# Minibinder mutations against mobilization protein MobB

The target is mobilization protein MobB from Betaproteobacteria.

Target sequence: MDSQDRKPHTVRVRLTAAQLADLRYQAQAAHKSVSELIRLRATLQPVISRADDTAAQRIDQLGRLLKHLYPKDKGWATGDDRRRWWQLVEELQHTAAILRRTP

Starting binder sequence: DAIEKFKKKAKEIAEKMGIDPDKFDEIVDLLEKMLKGEPLSKKDKKKLKKFKKDEGPFFWYLMLVGPEMILEKRGDKELLAKAAENMIAVLQ

Folding the sequences together gives this model.
């Protein structure tokens, strides 16, 4: 059994009176201490902007759609065209991945 | 500036493919609107889908050039997402 359940570290955070009251209200409603509520919120969800998540979703969708439409057997598409197509798909998927990892 | 480069490139591609410039002016304007993330009307989408069907190779070259230019310059992710939404609506 290791010691990973111990909480030896402390962080001090300054709050306005309104912020503290809101935290106490939420903690009471959830039947938890304020410390436990903060710990849960800080550890359960990564901080990702909603705008970045939406952008990542749309860019990823485009990448997947272009991958599906890839002109594998189209006579008008040269090997260079197909290579550029694949590079664009990869770049779109890479951009979406970056948005999801970078807060 | 990127939009002007796109239009210039589109004209160059049209000339190489022997496409009548008068026939594609409206489509280039619609593609610009799409890439700027501006809302596309039902009529705009219909025109773009008809162009995709009628001029497949030219349409596909423009679909490569536009997003590549956005990605090359600054990586404006909000613009790219809006352009992607427009492109998804046309490509489906």
């Amino acid at each position: 059994m290791d010691s990973q359940d111990r909480k030896p570290h402390t962080v001090r955070v300054r709050l306005t009176a309104a912020q503290l009251a809101d935290l106490r209200y939420q903690a009471q409603a959830a039947h938890k201490s304020v410390s436990e509520l903060i710990r849960l919120r800080a550890t359960l969800q990564p901080v990702i902007s909603r705008a970045d998540d939406t952008a990542a979703q749309r860019i990823d969708q485009l990448g997947r759609l272009l991958k599906h439409l890839y002109p594998k057997d189209k006579g008008w598409a040269t090997g260079d065209d197909r290579r550029r197509w694949w590079q664009l798909v990869e770049e779109l998927q890479h951009t979406a991945a970056i948005l999801r990892r970078t807060p | 500036d990127a939009i002007e480069k796109f239009k210039k490139k589109a004209k160059e591609i049209a000339e190489k493919m022997g496409i009548d410039p008068d026939k594609f002016d409206e489509i280039v304007d619609l593609l610009e609107k799409m890439l700027k993330g501006e809302p596309l009307s039902k009529k705009d989408k219909k025109k773009l889908k008809k162009f995709k069907k009628d001029e497949g190779p030219f349409f596909w070259y423009l679909m490569l050039v536009g997003p590549e230019m956005i990605l090359e310059k600054r990586g404006d992710k909000e613009l790219l997402a809006k352009a992607a939404e427009n492109m998804i609506a046309v490509l489906q």

All structures and binding outcomes described here are computed, and none is measured.

## Round 1: L30A/P67G

Binder L30, in helix 2, has no lasting contact with the target, while P67, in helix 4, rests against target L88. Predicted binding is stronger, and this design becomes the parent sequence. A30 stays out of the interface and G67 only grazes L88, but binder L71 now reaches target L88 and L92, and binder R74 forms a salt bridge with target E91. Removing the proline may let helix 4 settle closer, although the two mutations are not tested separately.

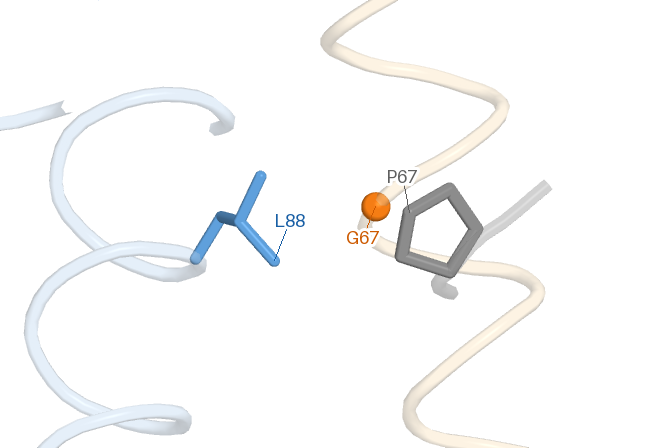
P67G beside target L88, with the old side chain in gray, the new one in orange and the target in blue. Here and below, any dashes link polar atoms that lie close in one sampled model; the text goes by what most predictions agree on, which may be fewer bonds.

## Round 2: L80Y/L91M

Both binder leucines lie in helix 5, L80 against target I59 and L91 against target L65. Computed binding goes down, so the parent sequence stands. M91 adds target L66, but Y80 makes only faint contact with I59, and binder R74 loses a hydrogen bond to target T95. A rigid ring may fit poorly beside I59.

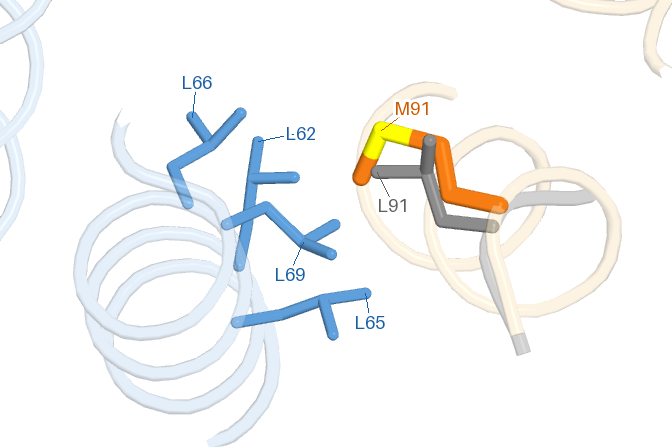
L91M with target L62, L65, L66 and L69.

## Round 3: Y61K/K77T

Binder Y61, in helix 4, lies against target W76 and D81; K77, in helix 5, touches target D52 and L99. The mutant is a better predicted binder, and both mutations pass into the parent sequence. K61 keeps the W76 contact, hydrogen-bonds to that residue's backbone and forms a salt bridge with D81. T77 retains only L99. Binder A84 gains target I59, while binder R74 loses its hydrogen bond to target T95. The lysine's charge pairing is a plausible source of the gain.

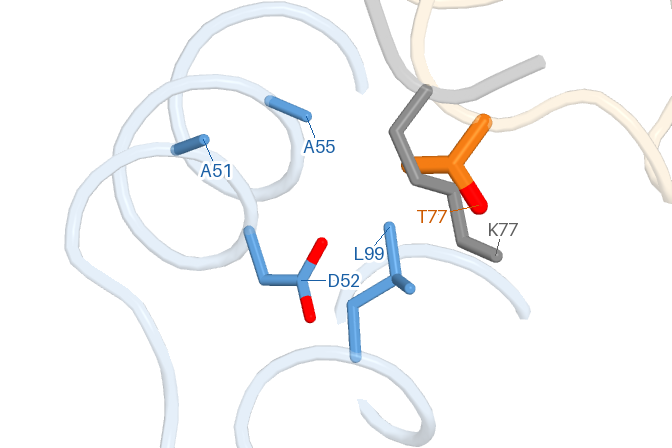
K77T with target A51, D52, A55 and L99.

## Round 4: I70V/A81W

Binder I70, in helix 4, makes no consistent target contact, and A81, in helix 5, sits against target A55. Predicted binding is weaker, and neither mutation is kept. V70 remains out of contact, while W81 spreads over target A51, T54, A55 and R58. Binder T77 trades target L99 for a hydrogen bond to D52, and binder A84 and L91 lose target I59 and L69, respectively. The large indole may displace helix 5.

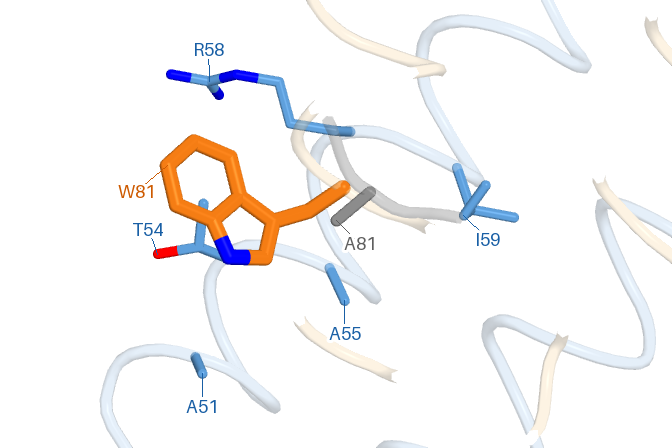
A81W with target A51, T54, A55, R58 and I59.

## Round 5: G67Y/A84Q

Binder G67 brushes target L88, and A84, in helix 5, nestles against target I59 and L62. Computed binding goes down sharply, and the pair is discarded. Y67 reaches target L62 and L66, and Q84 meets Q61 and L62. Binder A81, M87 and I88 lose target A55, L62 and Q61, respectively, suggesting that the added bulk pushes helix 5 out of position.

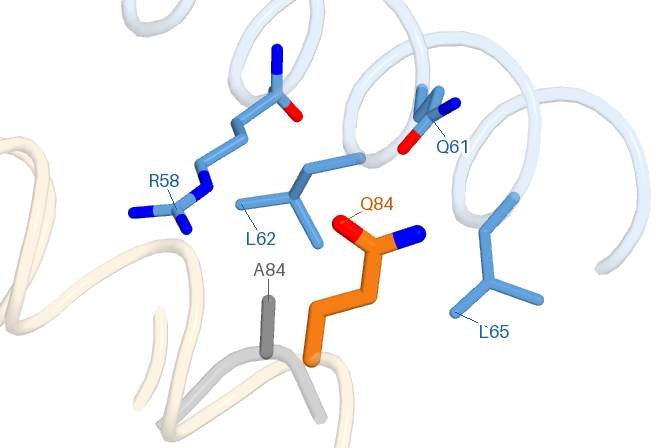
A84Q with target R58, Q61, L62 and L65, the old binder superimposed on the new pose.

## Round 6: P57S/E85F

Binder P57, in helix 4, leans on target W76, and E85, in helix 5, lies along target R58. Predicted binding is about the same, and the parent sequence is retained. S57 hardly reaches W76, while F85 preserves the R58 contact. Neither the proline ring nor the acidic charge appears essential, unless opposing effects cancel.

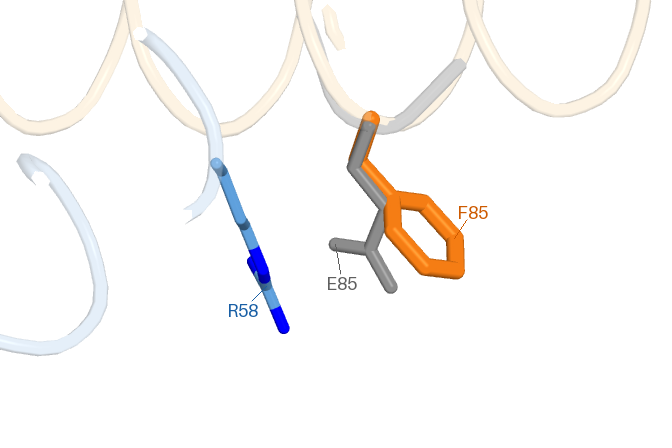
E85F beside target R58.

## Round 7: I70Y/A84V

Binder I70 has no regular partner on the target, whereas A84 contacts target I59 and L62. The result is a poorer predicted binder and is set aside. Y70 skims L62, and V84 adds target R58, but binder L91 loses target L69. The branched valine may be too wide for a place where the helices approach closely, though Y70 could also contribute.

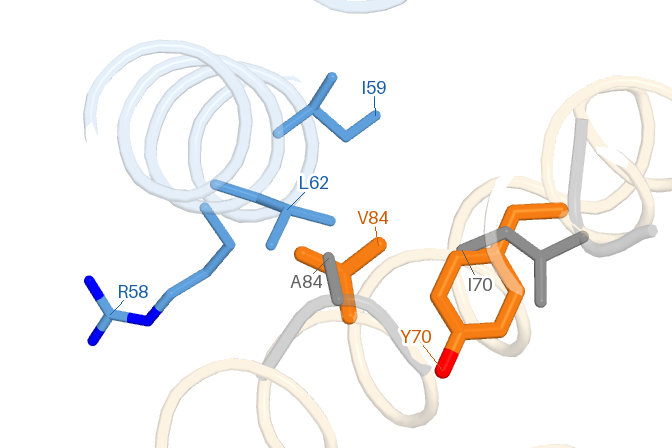
A84V and I70Y with target R58, I59 and L62.

## Round 8: G67I/E68W

In binder helix 4, G67 lightly touches target L88, and E68 forms a salt bridge with target R84. Predicted binding is weaker than for the parent sequence, which stays. I67 presses against L88; W68 hydrogen-bonds to the R84 backbone and covers target Q87, L88 and E91. Binder W60 gains target L66, but binder A84 and L91 lose target I59 and L69. The extra surface apparently fails to repay the lost salt bridge and looser helix 5 packing.

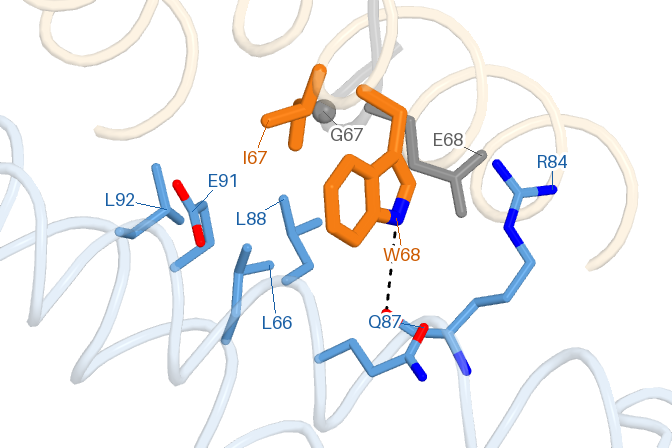
E68W and G67I with target L66, R84, Q87, L88, E91 and L92.

## Round 9: E85I/I88A

Binder E85 contacts target R58, and I88, one helical turn along, touches target R58, Q61 and L62. Computed binding is essentially unchanged, and the mutations are not adopted. I85 still lies along R58, while A88 only brushes target L62 and L65. The contacts do not explain why shrinking I88 is tolerated.

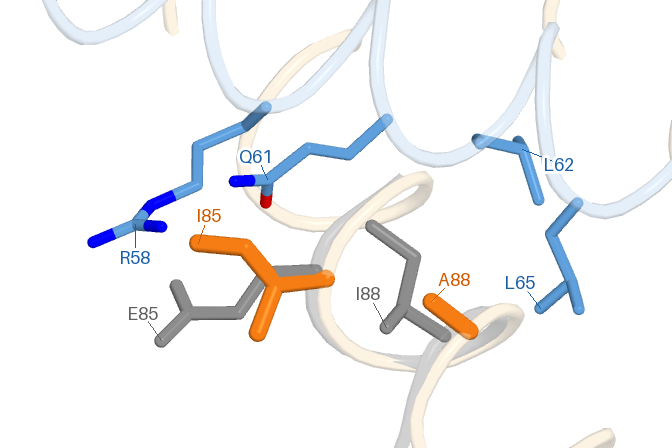
I88A and E85I with target R58, Q61, L62 and L65.

## Round 10: L64W/T77A

Binder L64, in helix 4, fits among target D81, R84 and W85, and T77 touches target L99. This mutant is a much poorer predicted binder and is dropped. W64 contacts target W76, D81 and W85, while A77 shifts to target A51 and D52. Binder W60 loses target W85, binder K61 loses its hydrogen bond to the W76 backbone, and binder K9 comes near the like-charged target R84. The new tryptophan probably crowds its neighbors off their partners.

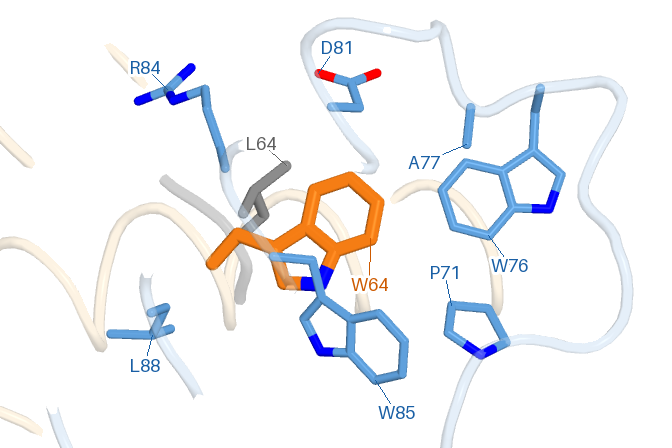
L64W with target P71, W76, A77, D81, R84, W85 and L88.

## Round 11: K61E/E68D

Binder K61 engages target W76 and pairs with target D81, while E68 pairs with target R84. Predicted binding is far weaker, leaving the parent sequence in place. E61 finds a salt bridge with R84 but sits near the negative D81, and the shorter D68 leaves R84 and lies close to target E91. Binder L64 and L71 also lose target D81 and L88, respectively. Repulsion at both sites is the likely cause.

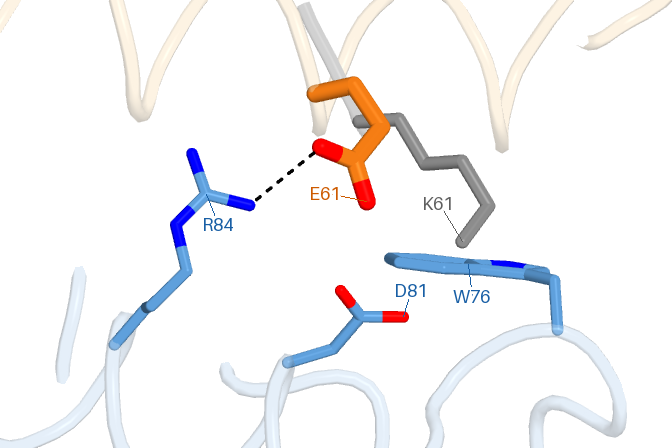
K61E with target W76, D81 and R84.

## Round 12: A84E/L91I

Binder A84 sits against target I59 and L62, and L91 spans target L65 and L69. Computed binding goes down, and neither change is carried forward. E84 touches target R58, I59 and L62 without forming a salt bridge, and I91 reaches only L65. Placing a carboxylate against nonpolar side chains is probably costly, and the lost L69 contact may add to the penalty.

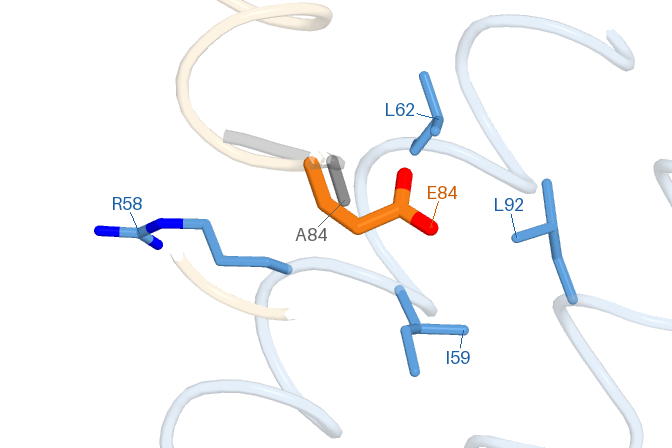
A84E with target R58, I59, L62 and L92.

## Round 13: K61Y/E68V

Binder K61 and E68 hold salt bridges to target D81 and R84, and K61 also bonds to the target W76 backbone. The design is a poorer predicted binder, so the parent sequence keeps both charges. Y61 just grazes W76, V68 just grazes target L88, and binder A84 loses target I59 and L62. Unlike round 11, no new repulsion appears, which suggests that the charge pairs are themselves useful.

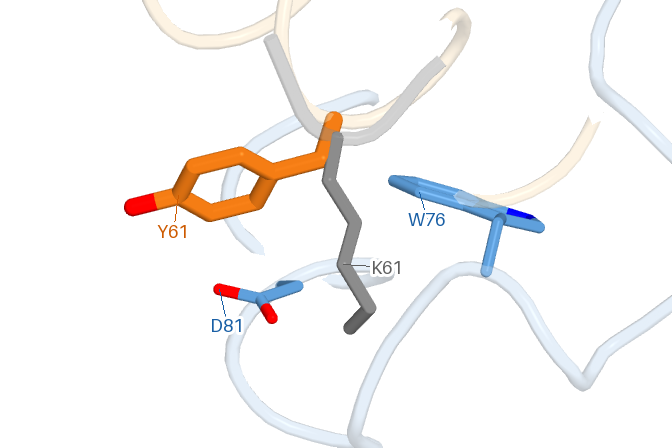
K61Y with target W76 and D81.

## Round 14: L71A/E85K

Binder L71, in helix 4, covers target L88, E91 and L92, and E85 adjoins target R58. Predicted binding holds roughly level, and the parent sequence is unchanged. A71 keeps only E91, and K85 stays against R58 despite their like charges. New contacts from binder T77 to target D52 and A55 may offset the losses.

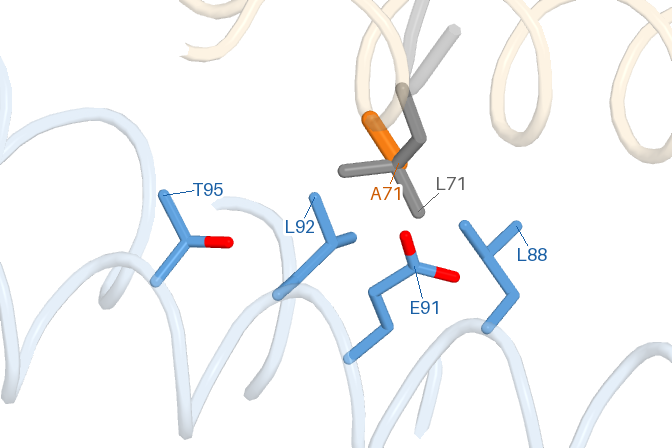
L71A with target L88, E91, L92 and T95.

## Round 15: I70Y/L80W

Binder I70 lacks a stable target contact, and L80 rests on target I59. Computed binding goes down steeply, and the mutant is rejected. Y70 finds no partner, W80 still touches I59, and binder L71 loses target L92. These small contact changes hardly account for so large a drop, but together with round 2 they suggest that position 80 lacks room for an aromatic ring.

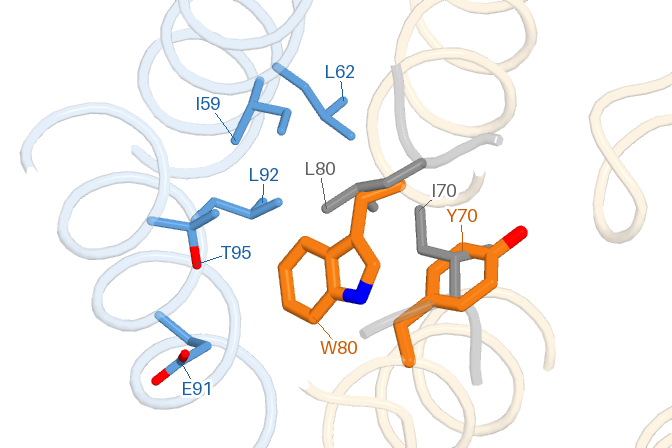
L80W and I70Y with target I59, L62, E91, L92 and T95.

## Round 16: W60Y/E85Y

Binder W60, in helix 4, lies among target L69, W76 and W85, while E85 flanks target R58. The mutant is a comparable predicted binder and does not replace the parent sequence. Y60 gives up L69 but keeps both tryptophans, Y85 keeps R58, and binder A84 loses target I59. A smaller aromatic ring seems sufficient at position 60.

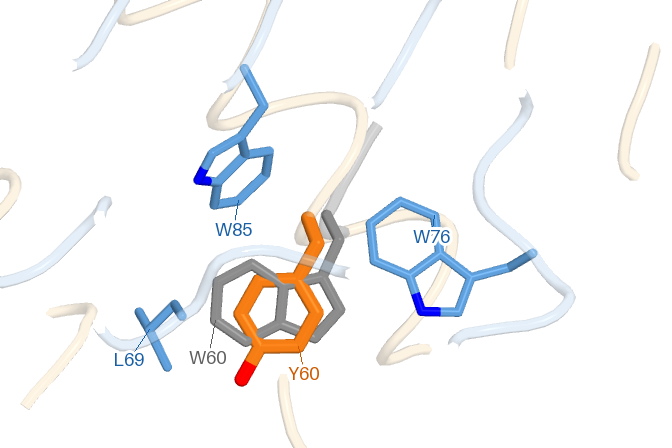
W60Y with target L69, W76 and W85.

## Round 17: F59Y/L80M

Binder F59, in helix 4, has no sustained target contact, and L80 touches target I59. Predicted binding is stronger, making this the new parent sequence. Y59 remains out of contact, whereas M80 keeps I59 and extends to target T95, which binder R74 now also touches. Slim, flexible methionine plausibly fits where the rings did not, although an indirect effect of Y59 cannot be excluded.

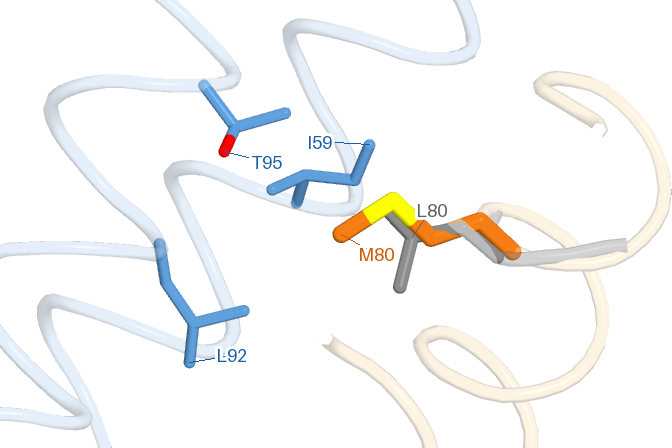
L80M with target I59, L92 and T95.

## Round 18: A84S/I88L

Binder A84 contacts target I59 and L62, and I88 contacts target Q61, L62 and L65. Computed binding stays about where it was, and the parent sequence is kept. S84 and L88 each preserve those contacts and add target R58. Both are close in size to the residues they replace, which probably leaves helix 5 undisturbed.

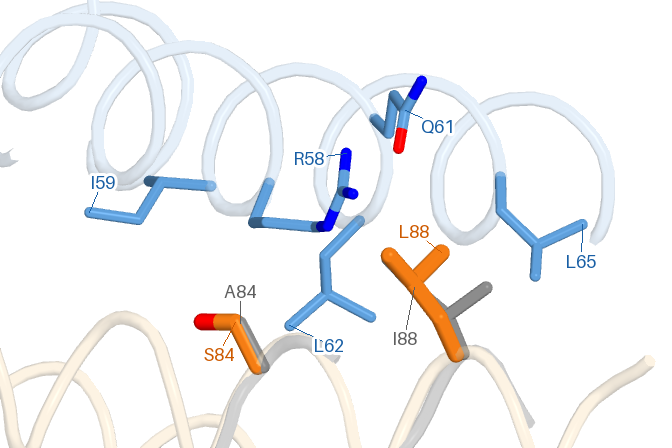
I88L and A84S with target R58, I59, Q61, L62 and L65.

## Final design

The best design comes from round 17 and carries L30A/F59Y/Y61K/P67G/K77T/L80M. Its predicted binding is far stronger than that of the starting binder, and its interface is modelled with confidence.

Final binder sequence: DAIEKFKKKAKEIAEKMGIDPDKFDEIVDALEKMLKGEPLSKKDKKKLKKFKKDEGPFYWKLMLVGGEMILEKRGDTELMAKAAENMIAVLQ

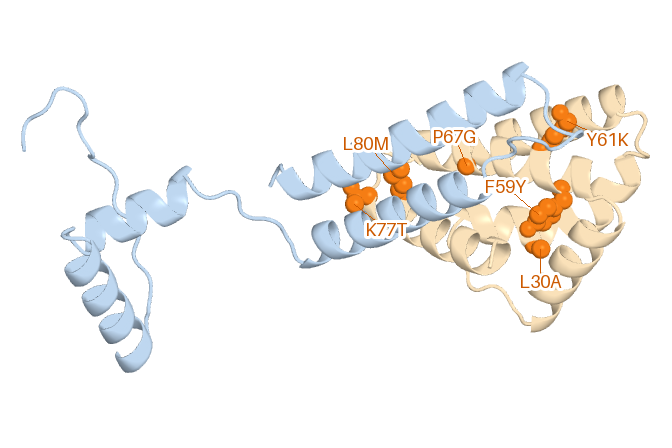
The final complex, with the target in pale blue, the binder in pale orange and side chains that differ from the start as orange spheres.

## What the predictions favor

Binder helices 4 and 5 carry the interface. Because mutations come in pairs, preferences at single positions are inferences.

On helix 4, the predictions favor an aromatic residue at 60 against target W76 and W85, leucine at 64 beside W85, and glycine at 67. Complementary charges surround this packing: binder K61 with target D81, binder E68 with target R84, and the loop residue R74 of the binder with target E91.

On helix 5, they favor methionine at 80 against target I59 and T95, alanine at 81 against target A55, alanine or serine at 84 against target I59 and L62, and leucine at 91 against target L65 and L69. Binder M87 and I88 complete the nonpolar face. Position 85 accepts varied side chains, and 57, 71 and 88 tolerate smaller ones in the pairs tried.

Changes to avoid are aromatic rings at 80, added bulk at 64, 67, 81 or 84, and acidic residues beside target D81 or E91. Every pair that alters binder I70 also gives weaker predicted binding, though that residue makes no lasting target contact. Overall, the predictions reward close fit and matched charge over larger side chains that touch more of the target.